The target was ribosomal RNA large subunit methyltransferase H from a Gammaproteobacteria bacterium: MLKLEIISIGTAYPAWIKDALSEYQKRLGNQCKLSLKEIPIVKNNKKGNSSEKKLEEGNRIESFIDRSSYIVAMDQKGSQWTSESLAKKLVAWSLSKSKFQFLIGGPEGLSSAVLDRSDIIWSLSKLTLPHALARLVLLEQLYRAFMINNKHPYHR

The starting design was an 86-residue minibinder: MAENDPVLDTYLSAAKRLKEKFLERLKKEEDEEDKEYDKETISKIDELIDDVLVLKESGDEFTQDDMEKHFNKMDELYKKYKRRKR

Predicted structure:
Amino acid sequence: MLKLEIISIGTAYPAWIKDALSEYQKRLGNQCKLSLKEIPIVKNNKKGNSSEKKLEEGNRIESFIDRSSYIVAMDQKGSQWTSESLAKKLVAWSLSKSKFQFLIGGPEGLSSAVLDRSDIIWSLSKLTLPHALARLVLLEQLYRAFMINNKHPYHR
Amino acid sequence: MAENDPVLDTYLSAAKRLKEKFLERLKKEEDEEDKEYDKETISKIDELIDDVLVLKESGDEFTQDDMEKHFNKMDELYKKYKRRKR
């Protein structure tokens, strides 16, 4: 069974988002083993700390990267994909990898070190998304892609 | 058919699920005032669903302001599920 892990910065979410995340764990359970790893936001205790916060969050994300996984970074520098394109990519990645890790950075984004370590960079939206919403958008797109690959009409 | 911002798919899915939760609660309710409260909330959820569908189908630009508006509306409506009346 394919393993998906979402590694994200941030632990405080509105209740409706937490409920929705739980629902995706149920809906995807027939398709994959889903794991959600939440890393607390690094507090800014120093002046001019935006770069240091980004670097520290990046170091924490890197500590959870499995070198045998296909690593997908969520960043606006990446390409936007259609649901059909994502569905094809999932099949292609699964030919050589049985685990995928999706990385969502904090408010400052992903560090250059994390981006350089990633196999591909994906832009979920042209909009600036609240981090609470970004994880949910990712899961919806993954679910749609699985349904396309199963020929299910969910994607409409 | 134009490719839509993926956030619209997310709001549609979340709103439909919230509507299902209210419908399930409504089936179990005995109090007529509680039933009316939930029916009114379902109507507001349907308005949100319709707004999202219009954006998806018309090809109108989905803006940062639209995204934040719908985010806040979802939060507001979900609170009505957690709190029956104010």

The site centred on a hydrophobic patch formed by target W16, L127, L129, P130, L133, L136 and V137, bordered by polar residues including D19, E23, R27, Q141 and R144. The binder faced it with helices 1 and 3. All structures and binding outcomes here were computed, and none was measured.

## Step 1: D9Q and R17M

The call for D9Q and R17M, both in helix 1, was that predicted binding went up. Q9 gave up a salt bridge with target R144 but still packed against it and hydrogen-bonded to target Q141. M17 traded a salt bridge with target D19 for broader packing across target A20, E23, Y24 and R27. That flexible, nonpolar side chain plausibly suited the helix surface, although neither change was tested alone. This design became the current lead.

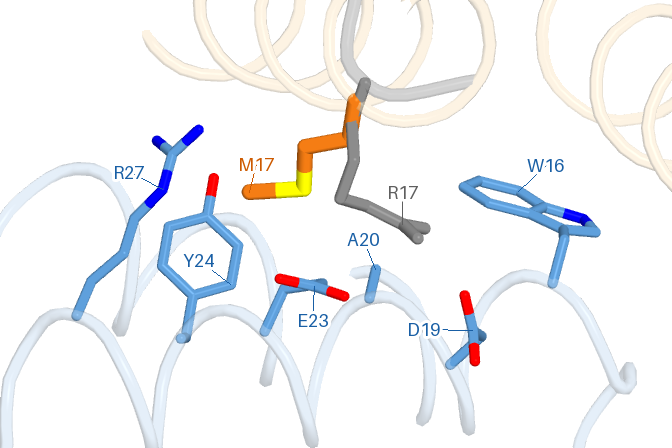
R17M is shown near target D19, A20, E23, Y24 and R27, with the old side chain gray, the new one orange and target residues blue. Only one of the repeated predictions is pictured each time, with dashes for its possible hydrogen bonds; the text follows the consensus of the predictions, so the two can differ.

## Step 2: Q9K, M17E and F71L

The takeaway for Q9K, M17E and F71L was that modelled binding deteriorated sharply. K9 lost the hydrogen bond to target Q141 and put a positive charge beside target R144. E17 formed a salt bridge with target R27 but lost methionine's packing. In helix 3, L71 no longer reached target P14 or I17. Any of these could have contributed, and all were discarded.

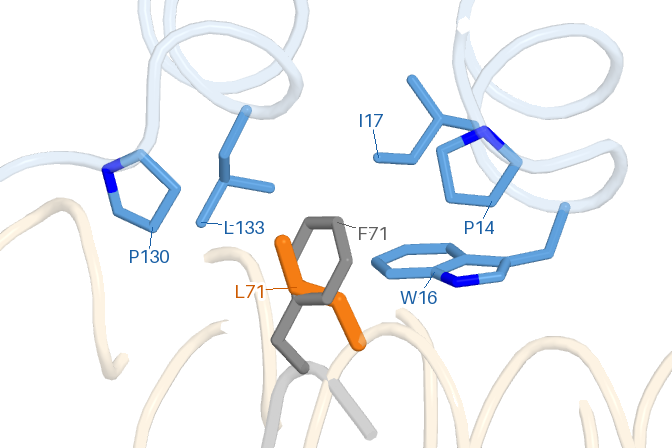
F71L is shown with target P14, W16, I17, P130 and L133.

## Step 3: Y11G and F71W

Carrying Y11G and F71W, the binder was about unchanged in predicted binding. Glycine removed helix 1 packing against target W16 and L133, while W71 touched the same residues as phenylalanine. Either the ring at binder position 11 was dispensable or the larger tryptophan compensated. The current lead stayed.

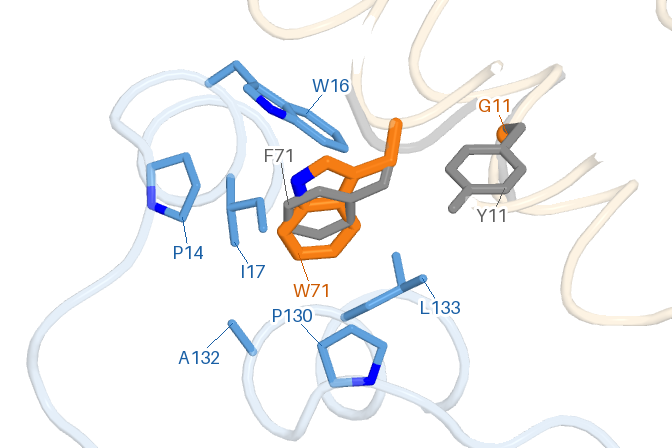
F71W and Y11G are shown with target P14, W16, I17, P130 and L133.

## Step 4: Q9F, Q64R and Y78F

For Q9F, Q64R and Y78F, the computed call was flat. F9 still lay against target R144 but could not hydrogen-bond to target Q141. In helix 3, R64 kept the bond to the target T128 backbone while losing packing, and F78 preserved tyrosine's contacts. The Q141 bond and the tyrosine hydroxyl thus seemed nonessential. Nothing was kept.

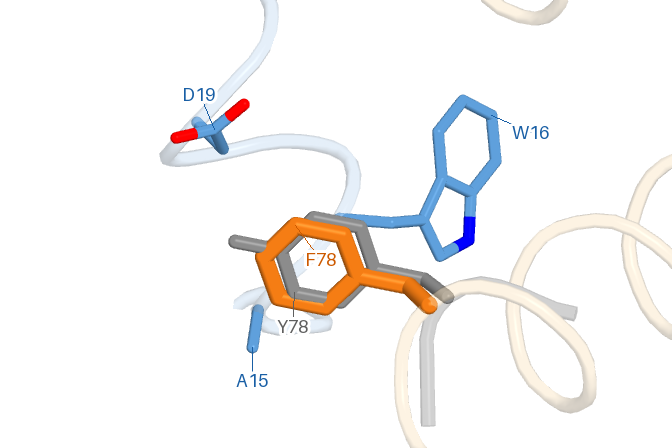
Y78F is shown with target A15, W16 and D19.

## Step 5: K21Y, M74R and D75P

With K21Y, M74R and D75P, predicted binding deteriorated greatly. No reliable bound arrangement emerged, so the new contacts were unknown. Previously, K21 had paired with target D19 and E23, while M74 and D75 had rested against target W16. Lost charge pairing, a new charge by the tryptophan, or proline disrupting helix 3 were all possible causes. The changes were dropped.

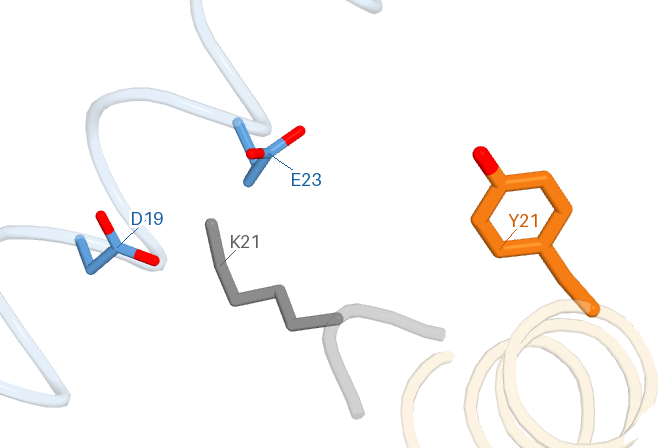
K21Y is shown near target D19 and E23, with the variant laid onto the earlier design's pose.

## Step 6: V7K and Q64Y

Carrying V7K and Q64Y, the binder was severely impaired in modelled binding. V7 in helix 1 had packed against target L129, whereas lysine found no stable partner. Y64 exchanged the bond to the target T128 backbone for one to target S125, and binder F62 and M67 lost touch with target L127. A charge probably suited this leucine-rich patch poorly. Neither change was retained.

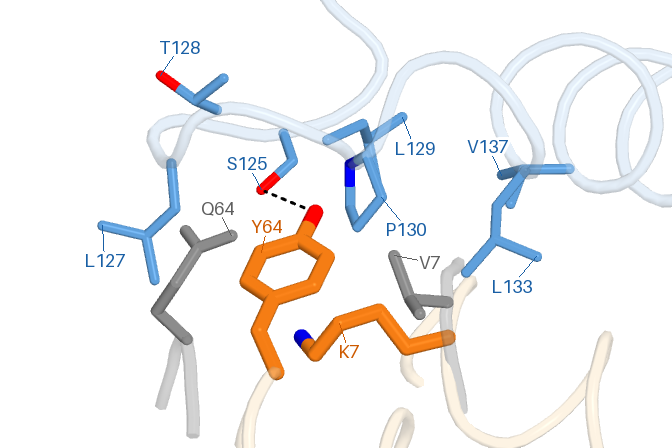
Q64Y and V7K are shown with target S125, L127, T128, L129 and P130.

## Step 7: Y11H, A14L and M67Q

The call for Y11H, A14L and M67Q was level predicted binding. H11 lost target W16, and the polar Q67 in helix 3 lost target L127 and L129. Meanwhile, L14 in helix 1 kept W16 and extended to target L136, perhaps offsetting those losses. The current lead stood.

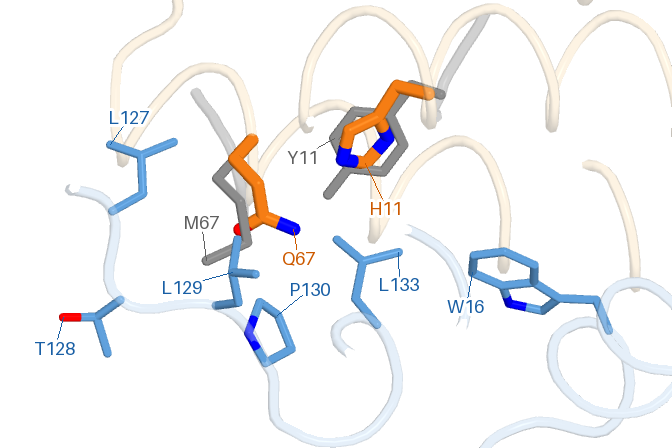
M67Q and Y11H are shown with target W16, L127, L129, P130 and L133.

## Step 8: P6T and Q9H

The takeaway for P6T and Q9H was poorer computed binding. T6, early in helix 1, added packing against target V137 and a hydrogen bond to target Q141. H9 lost its own bond to Q141 and lay against target E140 and R144. Binder V7 also slipped off target L129, which may have outweighed the additions. Both changes were set aside.

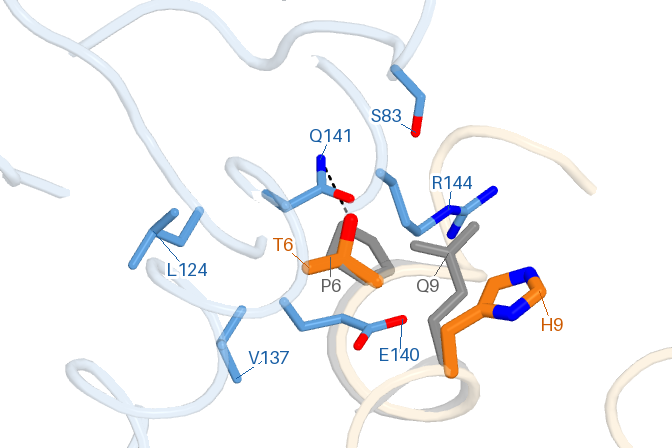
Q9H and P6T are shown with target V137, E140, Q141 and R144.

## Step 9: T10A, Q64Y and Y78F

Carrying T10A, Q64Y and Y78F, the binder roughly matched the current lead in predicted binding. A10 still touched target L136 and V137, F78 retained tyrosine's contacts, and Y64 this time kept the bond to the target T128 backbone. Tolerance of Q64Y here made V7K the likelier cause of the decline in step 6. Nothing was carried forward.

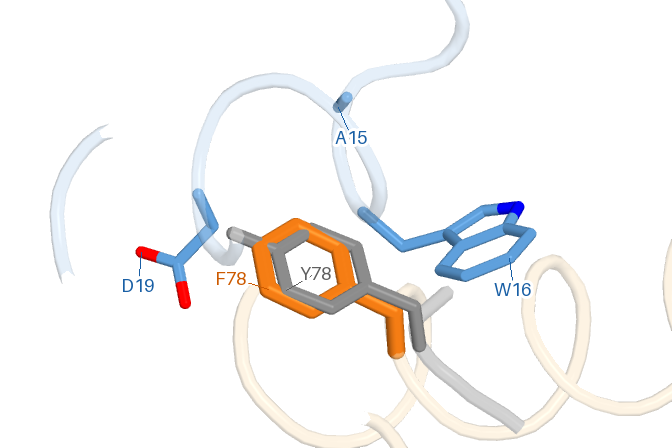
Y78F is shown beside target A15, W16 and D19.

## Step 10: E57Y, F71Y and Y78H

For E57Y, F71Y and Y78H, the predicted call was that binding rose. Position 57 in helix 2 had no steady target contact before or after. Y71 preserved the aromatic packing against target P14, W16, I17, P130 and L133. H78 retained its neighbours and added a hydrogen bond to target D19, a natural partner for histidine. No change could be credited alone, and all three entered the current lead.

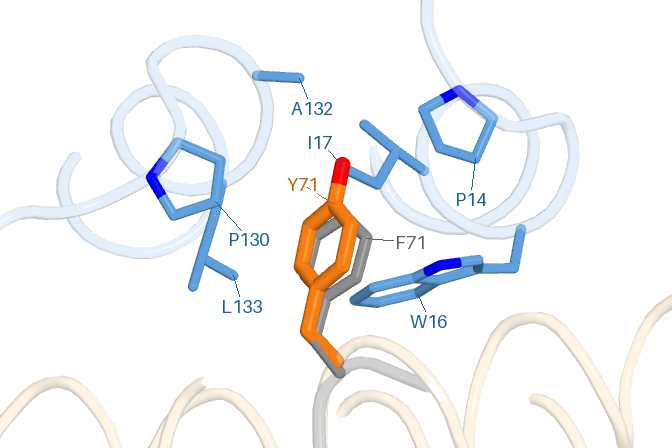
F71Y is shown with target P14, W16, I17, P130 and L133.

## Step 11: D60Y and H78Y

With D60Y and H78Y, modelled binding deteriorated. Binder loop position 60 had no lasting target contact in either form. Y78 matched histidine's contacts, including the hydrogen bond to target D19, so that bond did not explain the difference. Binder M67 lost target L129, but that had also happened in neutral steps. The cause remained unclear, and H78 stayed.

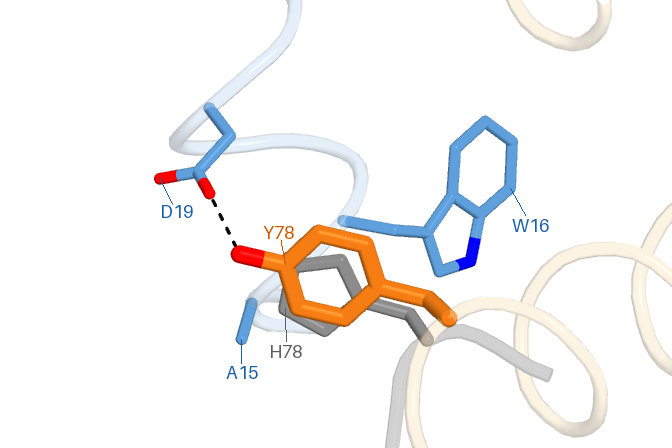
H78Y is shown with target A15, W16 and D19.

## Step 12: K21R, L23E and V54K

Carrying K21R, L23E and V54K, the binder was essentially unchanged in predicted binding. R21 preserved the salt bridge with target D19, suggesting that either positive side chain served. Binder positions 23 and 54 stayed clear of the target. None of the changes was adopted.

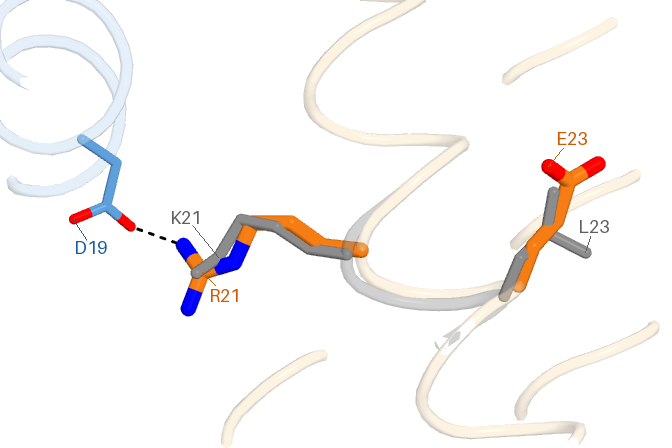
K21R and L23E are shown with target D19.

## Step 13: K56Y and Y71V

The call for K56Y and Y71V was a steep fall in computed binding. Position 56 in helix 2 lost only a glancing contact with target R156. V71 no longer reached target P130, and binder Q9 lost its hold on target Q141 and R144. Together with step 2, this suggested that smaller aliphatic side chains could not replace the ring at position 71, although neither was tested alone. The pair was rejected.

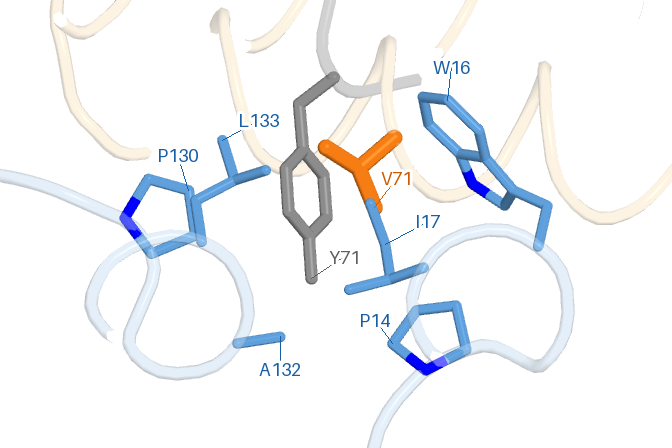
Y71V is shown with target P14, W16, I17, P130 and L133.

## Step 14: E20R and L55I

The takeaway for E20R and L55I was that predicted binding held steady. R20 in helix 1 gained a salt bridge with target E23, while position 55 stayed off the interface. An ion pair at the edge may gain little because water competes for both charges. The current lead was retained.

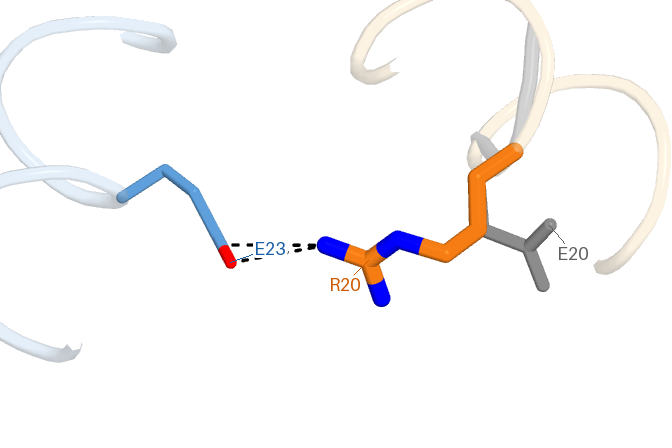
E20R is shown with target E23.

## Step 15: D50S and E61D

Carrying D50S and E61D, the binder was about the same in modelled binding. Neither position 50 in helix 2 nor position 61 in the following loop engaged the target, before or after. Neither change was kept.

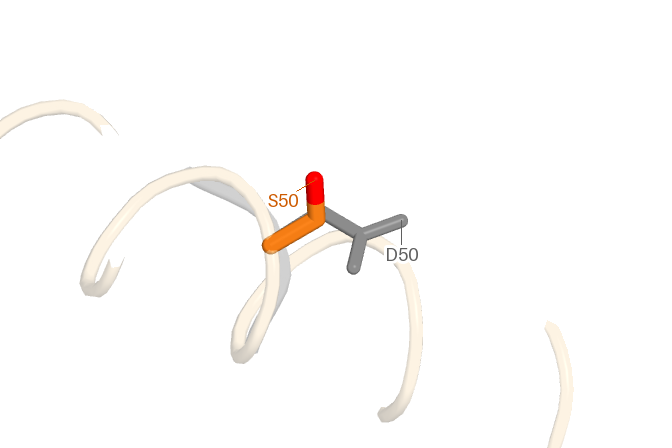
D50S is shown, with no target residue close enough to be drawn.

## Step 16: Y11F, K16E and E29A

For Y11F, K16E and E29A, the predicted call was flat. F11 packed against target W16 and L133 as tyrosine had. Binder E16 removed a like-charge approach to target R156 but formed no salt bridge, and binder loop position 29 remained out of contact. The repulsion had apparently cost little, and the current lead stayed.

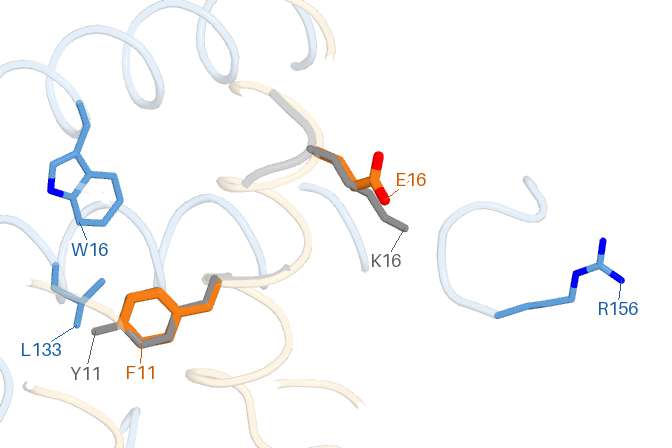
Y11F and K16E are shown with target W16, L133 and R156.

## Step 17: F62M and K82R

With F62M and K82R, computed binding held steady. M62, in the loop before helix 3, kept the packing against target L127, which seemed not to require a ring. R82 only grazed target A15. The changes were not adopted.

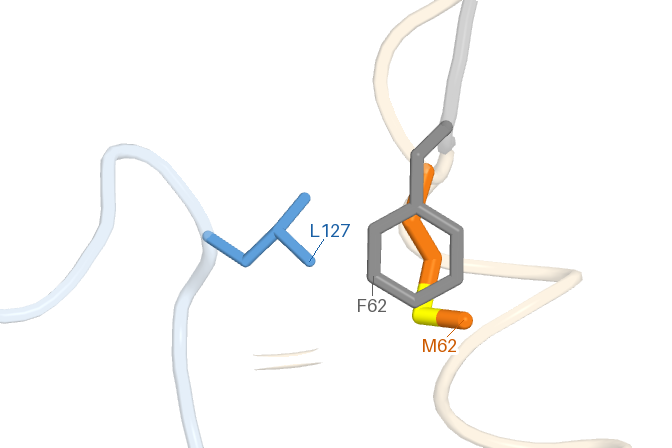
F62M is shown with target L127.

## Step 18: Q9H, Y11T and S13N

Carrying Q9H, Y11T and S13N, the binder was comparable to the current lead in predicted binding. H9 lost the bond to target Q141 but kept one to target R144. N13 still bonded to target Y154, though no longer to E140. T11 lost tyrosine's packing, further evidence that this ring was dispensable. Tolerance of Q9H here cast suspicion on P6T in step 8. Nothing was kept.

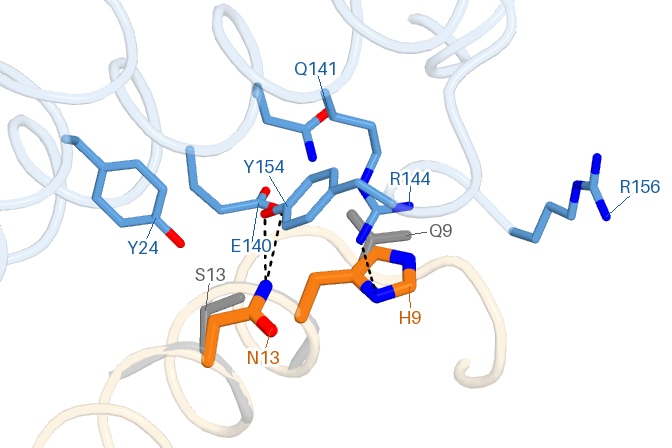
Q9H and S13N are shown with target E140, Q141, R144 and Y154.

## The final design

The best design came from step 10 and carried D9Q, R17M, E57Y, F71Y and Y78H. It was predicted to bind better than the start, with a confidently modelled interface.

Its sequence was: MAENDPVLQTYLSAAKMLKEKFLERLKKEEDEEDKEYDKETISKIDELIDDVLVLKYSGDEFTQDDMEKHYNKMDELHKKYKRRKR

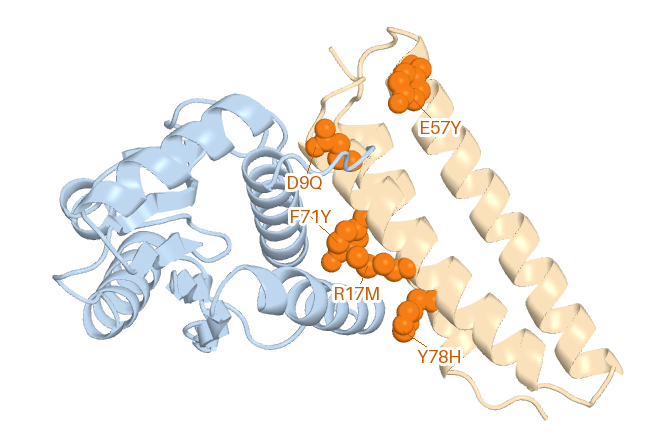
The final complex is shown with the target pale blue, the binder pale orange and side chains that differ from the start as orange spheres.

The predictions favored an aromatic residue at binder position 71, between target W16, P130 and L133, and valine at position 7 against target L129. They also favored methionine at 17 across target A20, E23 and Y24, an uncharged residue at 9 beside target R144, and histidine at 78 by target D19. Either lysine or arginine at 21 paired with D19, while binder positions 11, 62 and 64 accepted substitutions.

The predictions argued against smaller aliphatic residues at binder position 71, lysine at 7 or 9, glutamate at 17, and the combination of K21Y, M74R and D75P. Because changes always came in groups, these preferences remained inferences. Overall, this target appeared to reward well-fitted nonpolar packing more than additional salt bridges.